The antibody Fv in this design run covered a patch of beta strands and neighboring loops on the Rho-binding antiterminator from Cyanophyceae. That surface mixed acidic and basic side chains with hydrophobic ones and a stretch of exposed backbone.

Target sequence: MDDYRLVDCGFHDQLEALSTLRQTCQITYRNVVKESVAEELVEVRTQIIDVYAANKADFLKLSDGTEIRLDRLLSVDGKPICFTQA

Starting design: VH: QVQLVQSGAEVKKPGASVKLSCKASGYSFTNSLFNWVRQAPGQGLEWIGRIDAFDGKTSYAQKFQGRATLTADESTSTAYMELSSLRSEDTAVYFCARRPLSKEPGIREYWGQGTLVTVSS VL: DIQMTQSPSSLSASVGDRVTITCRASQSIEIFLNWYQQKPGKAPKLLIYAASFLGSGVPSRFSGSGSGTDFTLTISSLQPEDFATYYCQQFLEFPWTFGQGTKVEIK

In silico complex, binder last:
């Protein structure tokens, strides 16, 4: 939860739209496993079923139950994640 | 085994069209992204476009917009690239590259062997 | 279009040497840069994804670093199979563009 970086509002709105439409999409993200020393990238075709805020961060939930903090995304449908400027 | 097998070399005259194929095996065909990249003799790499085999959605470099057409055929597990209005500067090796969208950790990208297209009068 | 400029264009090195190749983008691409290896007559092979993540099956002697406009590929101890041409490629925005390549040759 520490060091969360805010995702651009336009990118966030795109995630909300994909979730609302239950649109199948491609997601590349950093996989953080319990007790993991190193992050690994995962690239999947899936559906976003929720986009929500918790603990001062934003998350998405995938149809398989996976939950991802938005700043761990690398790309959605080939579009790189975009952050707000600090 | 994951393989991408591309169609054989082509010799074309200026103004003609060519349609190249890239047959994939190993992963679910529709669960992949396919990129097309070319390399002129002695030169670097140039991205042409990408197709999502799931829904056929494409993106093209502006330079190729209107001349290149990417398609994917699930029934034959084959991605295609057609390039029209050929010119001598289109002489290059054309590669297809496949990005499977699997759950497994790690980024995997597989490339075909390349197809030489020679455009000369 | 985002232009990618590699340095050097070529270099000669011996097995066991530490090799460093740089890539500069014409505008910030954050971390959205890949590195590829290509041997003569062969297709490119993905080495590094998103500046620093090793591709599947890539040896740990390869590493990538950088963000923004300046990026580095490092081979910590050059092996005989590493003599090849290396390309950087940005994927922040279309069209995706490659650097001109860096040829690593036997000294």
């Amino acid at each position: 939860m520490d060091d969360y970086r805010l995702v651009d509002c336009g990118f966030h709105d795109q995630l909300e739209a994909l979730s609302t439409l239950r649109q199948t999409c491609q997601i590349t993200y950093r996989n953080v496993v319990k007790e993991s020393v190193a992050e690994e990238l995962v690239e999947v075709r899936t559906q976003i079923i929720d986009v929500y805020a918790a603990n001062k961060a934003d998350f998405l939930k995938l149809s398989d139950g996976t939950e991802i903090r938005l700043d761990r995304l690398l790309s959605v449908d080939g579009k790189p994640i975009c952050f707000t400027q600090a | 085994q994951v393989q991408l097998v591309q169609s054989g070399a082509e010799v074309k005259k200026p103004g003609a069209s060519v349609k190249l194929s890239c047959k994939a095996s190993g992963y679910s065909f529709t669960n992949s992204l396919f990129n097309w990249v070319r390399q002129a003799p002695g030169q670097g790499l140039e991205w042409i476009g990408r197709i999502d085999a799931f829904d056929g959605k494409t993106s093209y470099a502006q330079k190729f917009q209107g001349r290149a057409t990417l398609t994917a055929d699930e029934s034959t597990s084959t991605a295609y690239m057609e390039l029209s209005s050929l010119r001598s500067e289109d002489t290059a090796v054309y590669f297809c590259a496949r990005r499977p969208l699997s759950k497994e950790p790690g980024i995997r990208e597989y490339w075909g062997q390349g197809t030489l297209v020679t455009v000369s009068s | 279009d985002i232009q990618m400029t590699q340095s050097p264009s070529s270099l000669s090195a011996s097995v066991g040497d530490r090799v460093t190749i740089t890539c500069r983008a014409s505008q910030s691409i954050e971390i959205f840069l890949n590195w590829y290896q290509q041997k003569p007559g062969k297709a490119p092979k993905l080495l590094i994804y998103a500046a620093s993540f090793l591709g599947s099956g890539v040896p740990s002697r390869f590493s990538g670093s950088g963000s923004g406009t300046d990026f580095t590929l490092t081979i910590s101890s050059l092996q005989p199979e590493d003599f090849a041409t290396y390309y950087c490629q940005q994927f922040l925005e279309f069209p995706w563009t490659f650097g001109q390549g860096t040829k690593v040759e036997i000294k």

None of these binders was made or tested, and both the structures and the binding outcomes were computed. Binder residues carry H: or L: for the heavy or light chain, numbered sequentially along each, while target residues have no prefix. Each step was made from, and compared with, the working design, meaning the best one so far.

## Step 1: Light-chain aromatics

Per the model, binding moved upward after L:Phe53 to Tyr and L:Phe91 to Trp. In CDR-L2, the tyrosine kept the ring's contacts with the target's Arg30 and Leu41 and added a hydrogen bond to Glu39. In CDR-L3, the larger tryptophan rested against Pro80, which phenylalanine had only grazed. Either mutation could have helped, and both entered the working design.

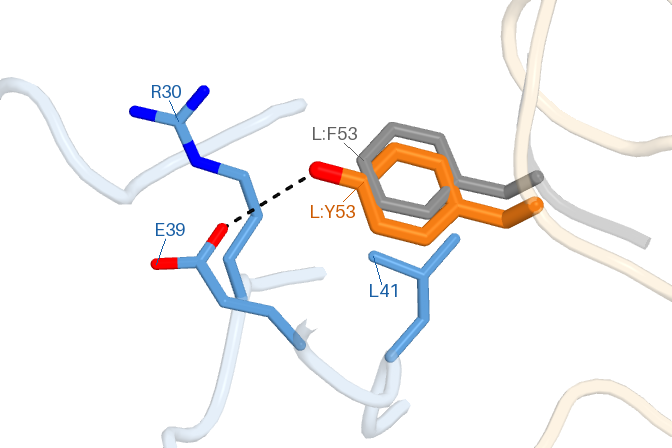
L:Phe53 to Tyr, with the old side chain gray, the new one orange, and target residues Arg30, Glu39 and Leu41 blue. Here and below, any dashes link polar atoms that lie close in one sampled model; a bond that most other predictions lack is treated as absent in the text.

## Step 2: Around Glu43 and Pro80

With H:Arg99 to Lys, L:Phe32 to Ile and L:Tyr49 to Glu, the binder was predicted to grip the target worse. Lysine preserved the salt bridge to Glu43, and isoleucine still met Pro80. The new framework glutamate, however, sat close to Glu43, where like charges may have repelled. Several heavy-chain contacts also fell away, although L:Glu30 gained a salt bridge to Arg5.

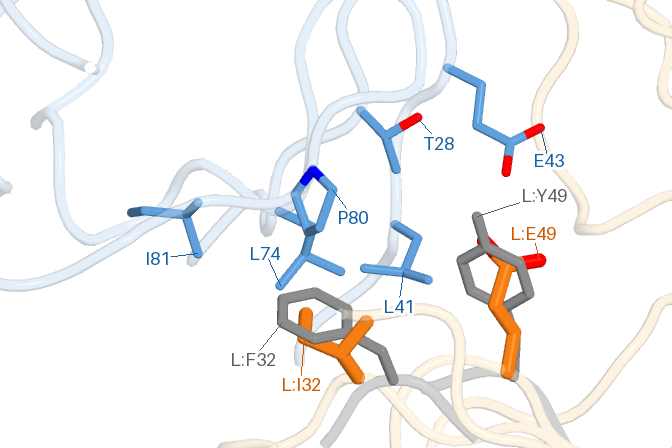
L:Tyr49 to Glu and L:Phe32 to Ile, near target residues Leu41, Glu43, Leu74 and Pro80.

## Step 3: CDR-H1 and CDR-L3

As for H:Leu33 to Pro and L:Trp91 to Tyr, predicted binding ended up far worse. The old side chains had leaned on Gln26 and Pro80, respectively. The variant could not be placed reliably on the target, so its contacts offered no explanation.

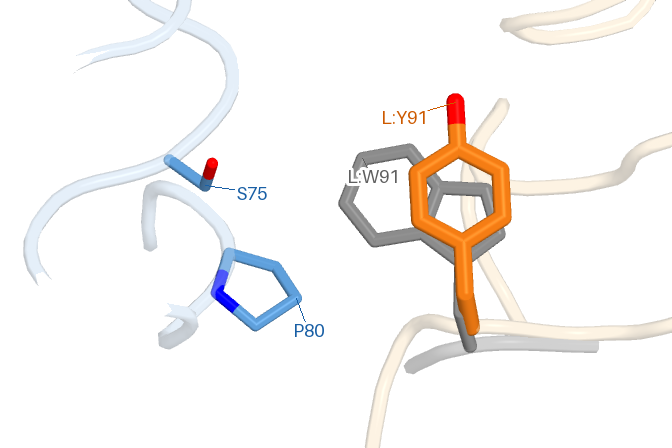
L:Trp91 to Tyr, laid onto the earlier design's pose beside target residues Ser75 and Pro80.

## Step 4: Proline in CDR-H2

After H:Ala53 to Pro, modelled binding rose. Neither residue made steady contact with the target. Elsewhere, H:Arg99 gained packing against Glu43, while H:Asn31 lost its packing against Arg45. Proline restricts the backbone and may have steadied the loop between H:Asp52 and H:Phe54, both of which touched the target. The mutation was kept.

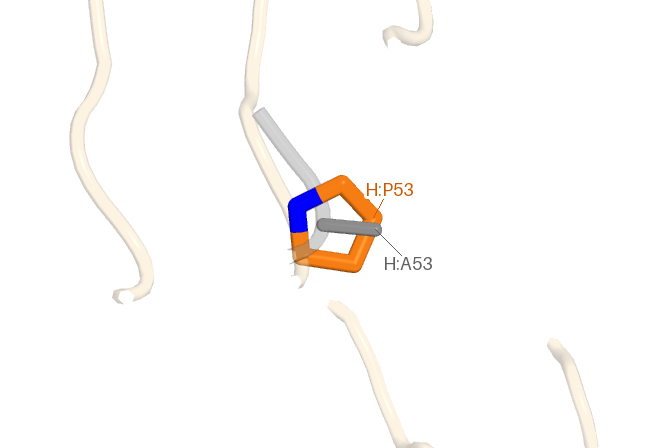
H:Ala53 to Pro, with no target residue close enough to be drawn.

## Step 5: Threonine in CDR-H3

With H:Lys103 to Thr, the predicted grip stayed about the same. Lysine had formed a salt bridge with Asp64, whereas threonine only brushed Val42 and Val44. That bridge apparently contributed little, as is common for charge pairs exposed to water. The working design was unchanged.

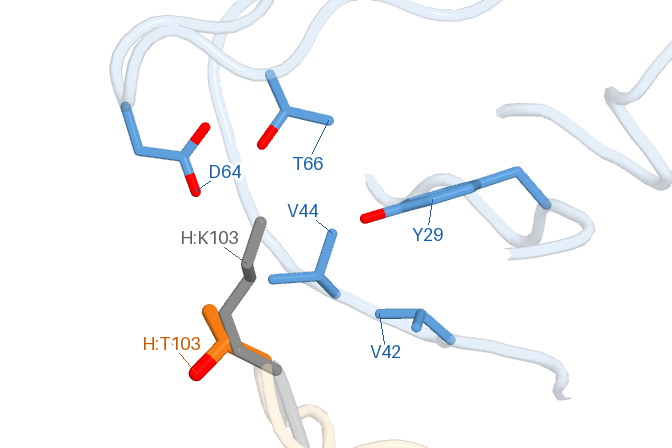
H:Lys103 to Thr, near target residues Val42, Val44 and Asp64.

## Step 6: Two charged positions

H:Lys103 to Arg and L:Glu30 to Gln left the design binding worse in the model. Arginine kept the Asp64 salt bridge and added packing against Val44 and Asp64. The light-chain mutation traded glancing contacts with Arg5 and Phe83 for equally faint ones with Ile81 and Phe83. These contacts did not explain the decline.

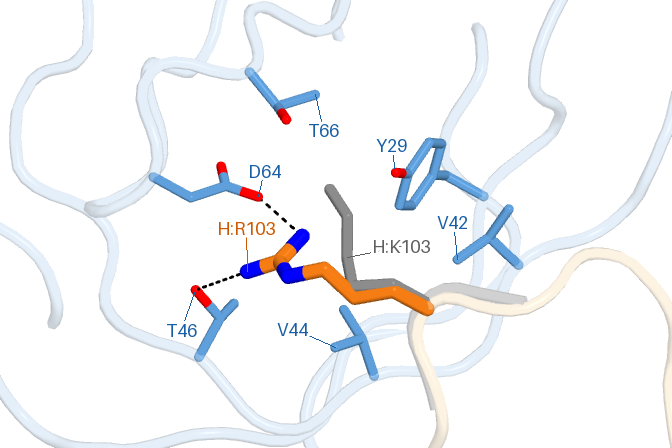
H:Lys103 to Arg, near target residues Val42, Val44 and Asp64.

## Step 7: Along CDR-H3

After H:Arg99 to Asp, H:Pro100 to Leu and H:Ser102 to Gly, computed binding fell sharply. All three original residues had met Glu43: arginine through packing and a salt bridge, proline faintly, and serine through a backbone hydrogen bond. No dependable bound structure emerged. Putting an acid where Glu43 had a positive partner was a plausible cause, though it was not tried alone.

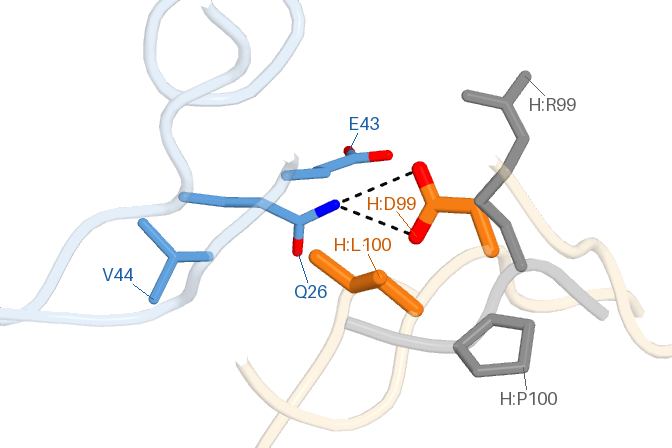
H:Arg99 to Asp and H:Pro100 to Leu, with target residues Gln26, Glu43 and Val44.

## Step 8: Across three loops

With H:Leu33 to Ile, H:Ser102 to Gly and L:Tyr53 to Val, the binder was expected to hold the target less well. Isoleucine only skimmed Gln26, where leucine had packed. Valine kept Leu41 but lost the tyrosine's contact with Arg30 and its hydrogen bond to Glu39. Glycine preserved the backbone bond to Glu43, though H:Arg99 stopped packing there and H:Asn31 lost its bond to Arg45. Several small losses may have added up.

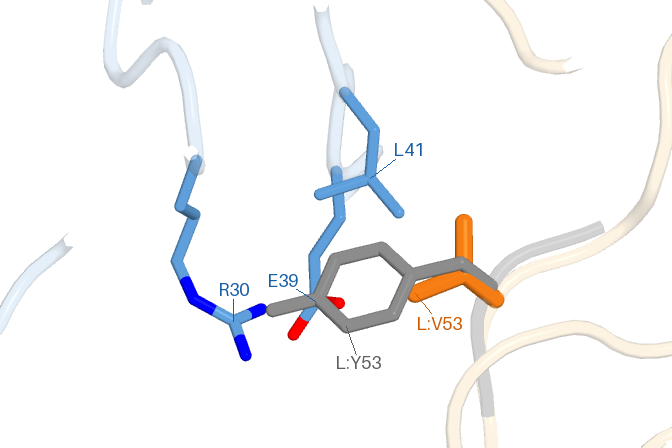
L:Tyr53 to Val, facing target residues Arg30, Glu39 and Leu41.

## Step 9: Leucine in CDR-H2

As for H:Asp52 to Leu, the design ended up with far worse predicted binding. Aspartate had made a hydrogen bond to Gln26 and a salt bridge to Arg45. Leucine's side chain can do neither, and the variant's position on the target became uncertain. This single mutation suggested that the site needed a polar partner.

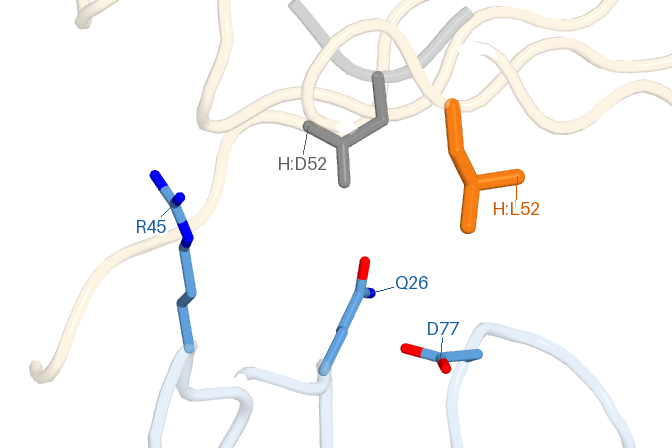
H:Asp52 to Leu, among target residues Gln26, Arg45 and Asp77.

## Step 10: CDR-H2 and CDR-H3

Per the model, H:Arg50 to Asp, H:Leu101 to Met and H:Pro105 to Val sent binding steeply downward. The leucine had nestled among Gln26, Glu43, Val44 and Arg45, the proline had rested on Glu40, and the arginine had just reached Asp77 and Gly78. Disturbed packing or a new acid near Asp77 could have been responsible, but there was no trustworthy pose to inspect.

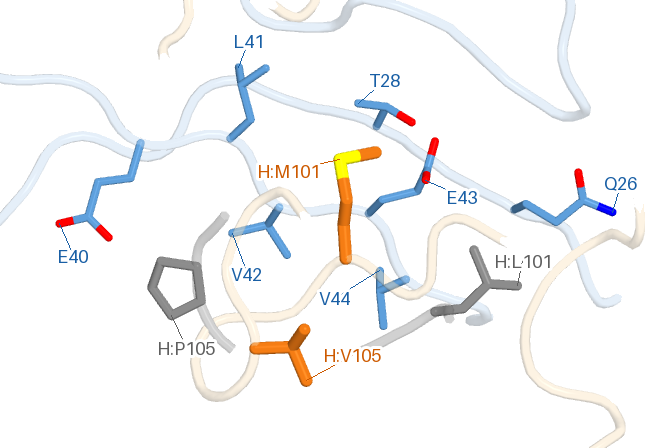
H:Leu101 to Met and H:Pro105 to Val, laid onto the earlier design's pose near target residues Gln26, Glu40, Glu43 and Val44.

## Step 11: Two rings and an arginine

With H:Phe54 to Asp, H:Arg99 to Met and L:Phe32 to Val, the modelled grip was far weaker. The heavy-chain ring had covered Thr24 and Arg45, the light-chain ring had covered Pro80, and the arginine had paired with Glu43. The variant found no convincing placement, and the three effects could not be separated.

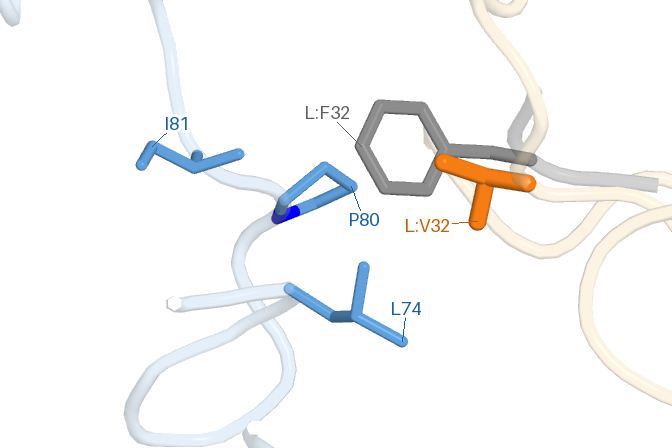
L:Phe32 to Val, laid onto the earlier design's pose beside target residues Leu74, Pro80 and Ile81.

## Step 12: Around Leu41 and Asp64

H:Lys103 to Glu, H:Ile107 to Thr and L:Tyr53 to Ser left predicted binding far worse. Isoleucine and tyrosine had both pressed against Leu41, which smaller polar side chains would probably cover poorly. Glutamate also replaced the positive partner of Asp64 with a like charge. Neither explanation could be checked, since the bound arrangement was unresolved.

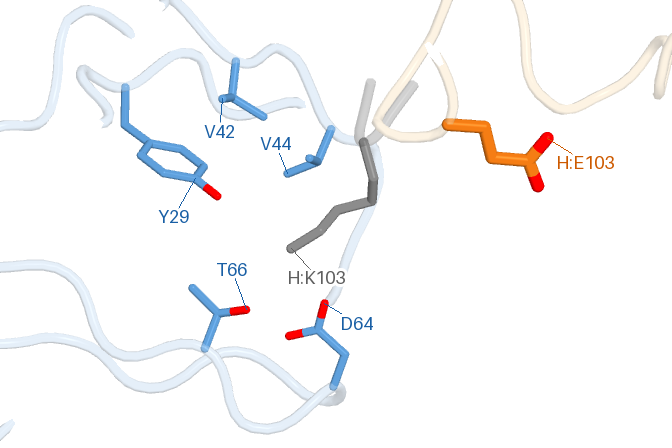
H:Lys103 to Glu, near target residues Val42, Val44 and Asp64.

## Step 13: Opposite Arg45 and Glu43

After H:Phe54 to Leu and H:Ser102 to Gly, computed binding dropped a long way. Leucine still touched Arg45 but lost the ring's contact with Thr24. As in step 8, glycine kept the backbone bond to Glu43 while H:Arg99 lost its packing there. The missing ring, a more flexible CDR-H3, or both may have been the cause.

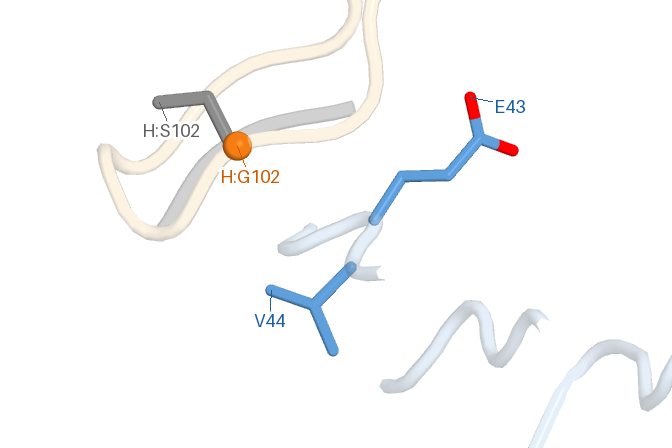
H:Ser102 to Gly, alongside target residues Glu43 and Val44.

## Step 14: CDR-H3 and CDR-L2

With H:Pro100 to Leu, H:Lys103 to Thr and L:Tyr53 back to Phe, the binder was predicted to grip better. Leucine, like proline, only grazed Glu43, and threonine gave up the Asp64 salt bridge. Phenylalanine stayed on Arg30 and Leu41 and replaced the hydrogen bond to Glu39 with packing.

Elsewhere, H:Arg50 gained a hydrogen bond to Gln26 and H:Pro105 reached Val42, while H:Asn31 lost its bond to Arg45. Threonine alone had been neutral, so the gain may have come from the other mutations or from the combination. All three joined the working design.

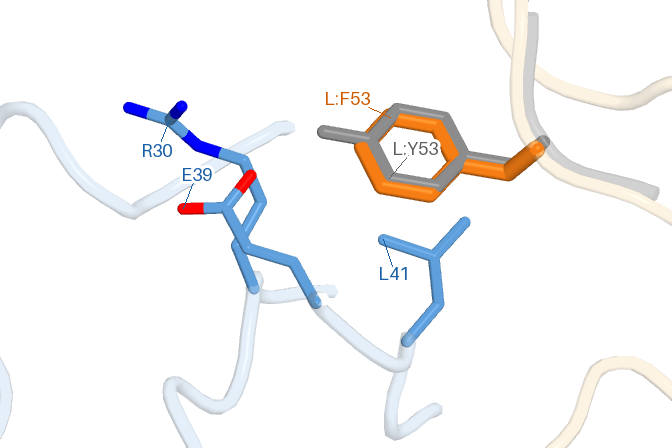
L:Tyr53 to Phe, facing target residues Arg30, Glu39 and Leu41.

## Step 15: CDR-H1 and CDR-H2

As for H:Thr30 to Asp and H:Asp52 to Tyr, the design was predicted to bind about as well as before. Arg45 lost both its backbone hydrogen bond from H:Thr30 and its salt bridge with H:Asp52, but regained a bond from H:Asn31. Tyrosine kept a hydrogen bond to Gln26, lay against Gln26 and Asp77, and bonded to the Gly78 backbone. These contacts may have compensated in a way that leucine could not in step 9. The pair was not carried forward.

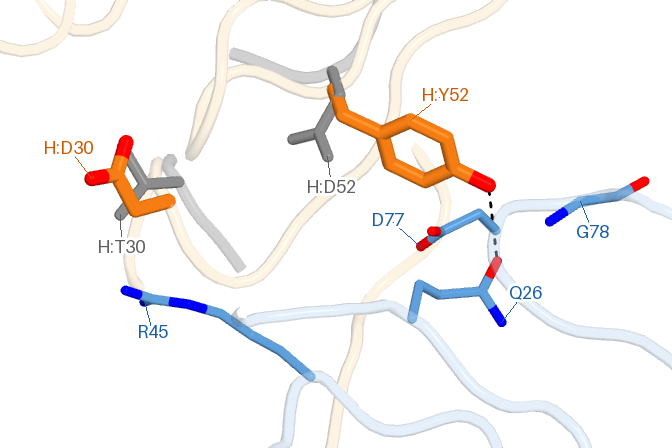
H:Asp52 to Tyr and H:Thr30 to Asp, with target residues Gln26, Arg45, Asp77 and Gly78.

## Step 16: Arginine in the framework

Per the model, binding moved sharply downward after L:Tyr49 to Arg. Tyrosine had rested on Leu41 and Leu74. Arginine kept Leu41 and gained a salt bridge to Glu43 but left Leu74, while H:Ile107 lost contact with Glu43 and H:Arg50 switched from Gln26 to the Asp77 backbone. Together with step 2, this suggested that a neutral ring suited the spot better than either charge.

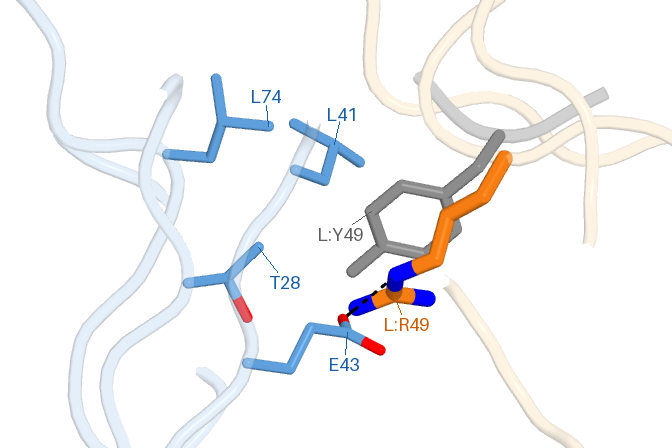
L:Tyr49 to Arg, among target residues Thr28, Leu41, Glu43 and Leu74.

## What the predictions favored

The best design came from step 14 and differed from the start by H:Ala53 to Pro, H:Pro100 to Leu, H:Lys103 to Thr and L:Phe91 to Trp. Its predicted binding was far better than the starting design's, with moderate confidence in the modelled interface.

Final design: VH: QVQLVQSGAEVKKPGASVKLSCKASGYSFTNSLFNWVRQAPGQGLEWIGRIDPFDGKTSYAQKFQGRATLTADESTSTAYMELSSLRSEDTAVYFCARRLLSTEPGIREYWGQGTLVTVSS VL: DIQMTQSPSSLSASVGDRVTITCRASQSIEIFLNWYQQKPGKAPKLLIYAASFLGSGVPSRFSGSGSGTDFTLTISSLQPEDFATYYCQQWLEFPWTFGQGTKVEIK

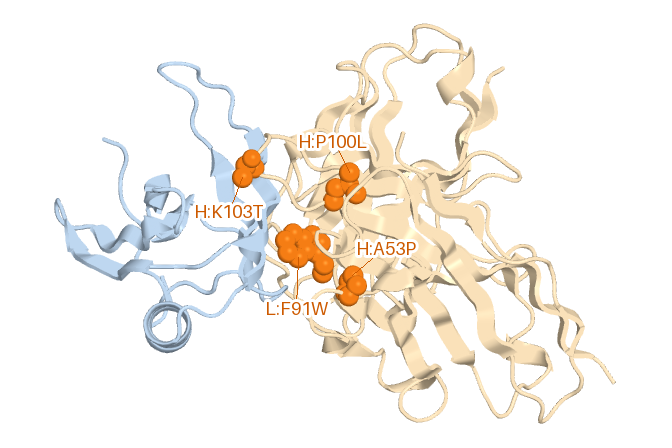
The final complex, with the target pale blue, the binder pale orange, and side chains that differ from the start as orange spheres.

The predictions favored a CDR-H3 lying along the target's exposed strand, with backbone hydrogen bonds from H:Ser102 to Glu43 and from H:Gly106 to Leu41. Positive H:Arg99 paired with Glu43, supported by hydrophobic H:Leu101 and H:Ile107. In CDR-H2, they favored a hydrogen-bonding side chain at H:52 for Gln26, proline at H:53, and a ring at H:54 over Thr24 and Arg45. The light chain supplied aromatic cover, with L:Tyr49 and L:Phe53 around Leu41, and L:Phe32 and L:Trp91 on Pro80.

The clearest things to avoid, each tried alone, were leucine at H:52 and arginine at L:49. Acids facing Glu43, glycine at H:102 and smaller replacements for the interface rings also fared poorly, though only in combinations. The salt bridge to Asp64 was dispensable in the model, and a new one to Glu43 did not make up for losing the tyrosine at L:49.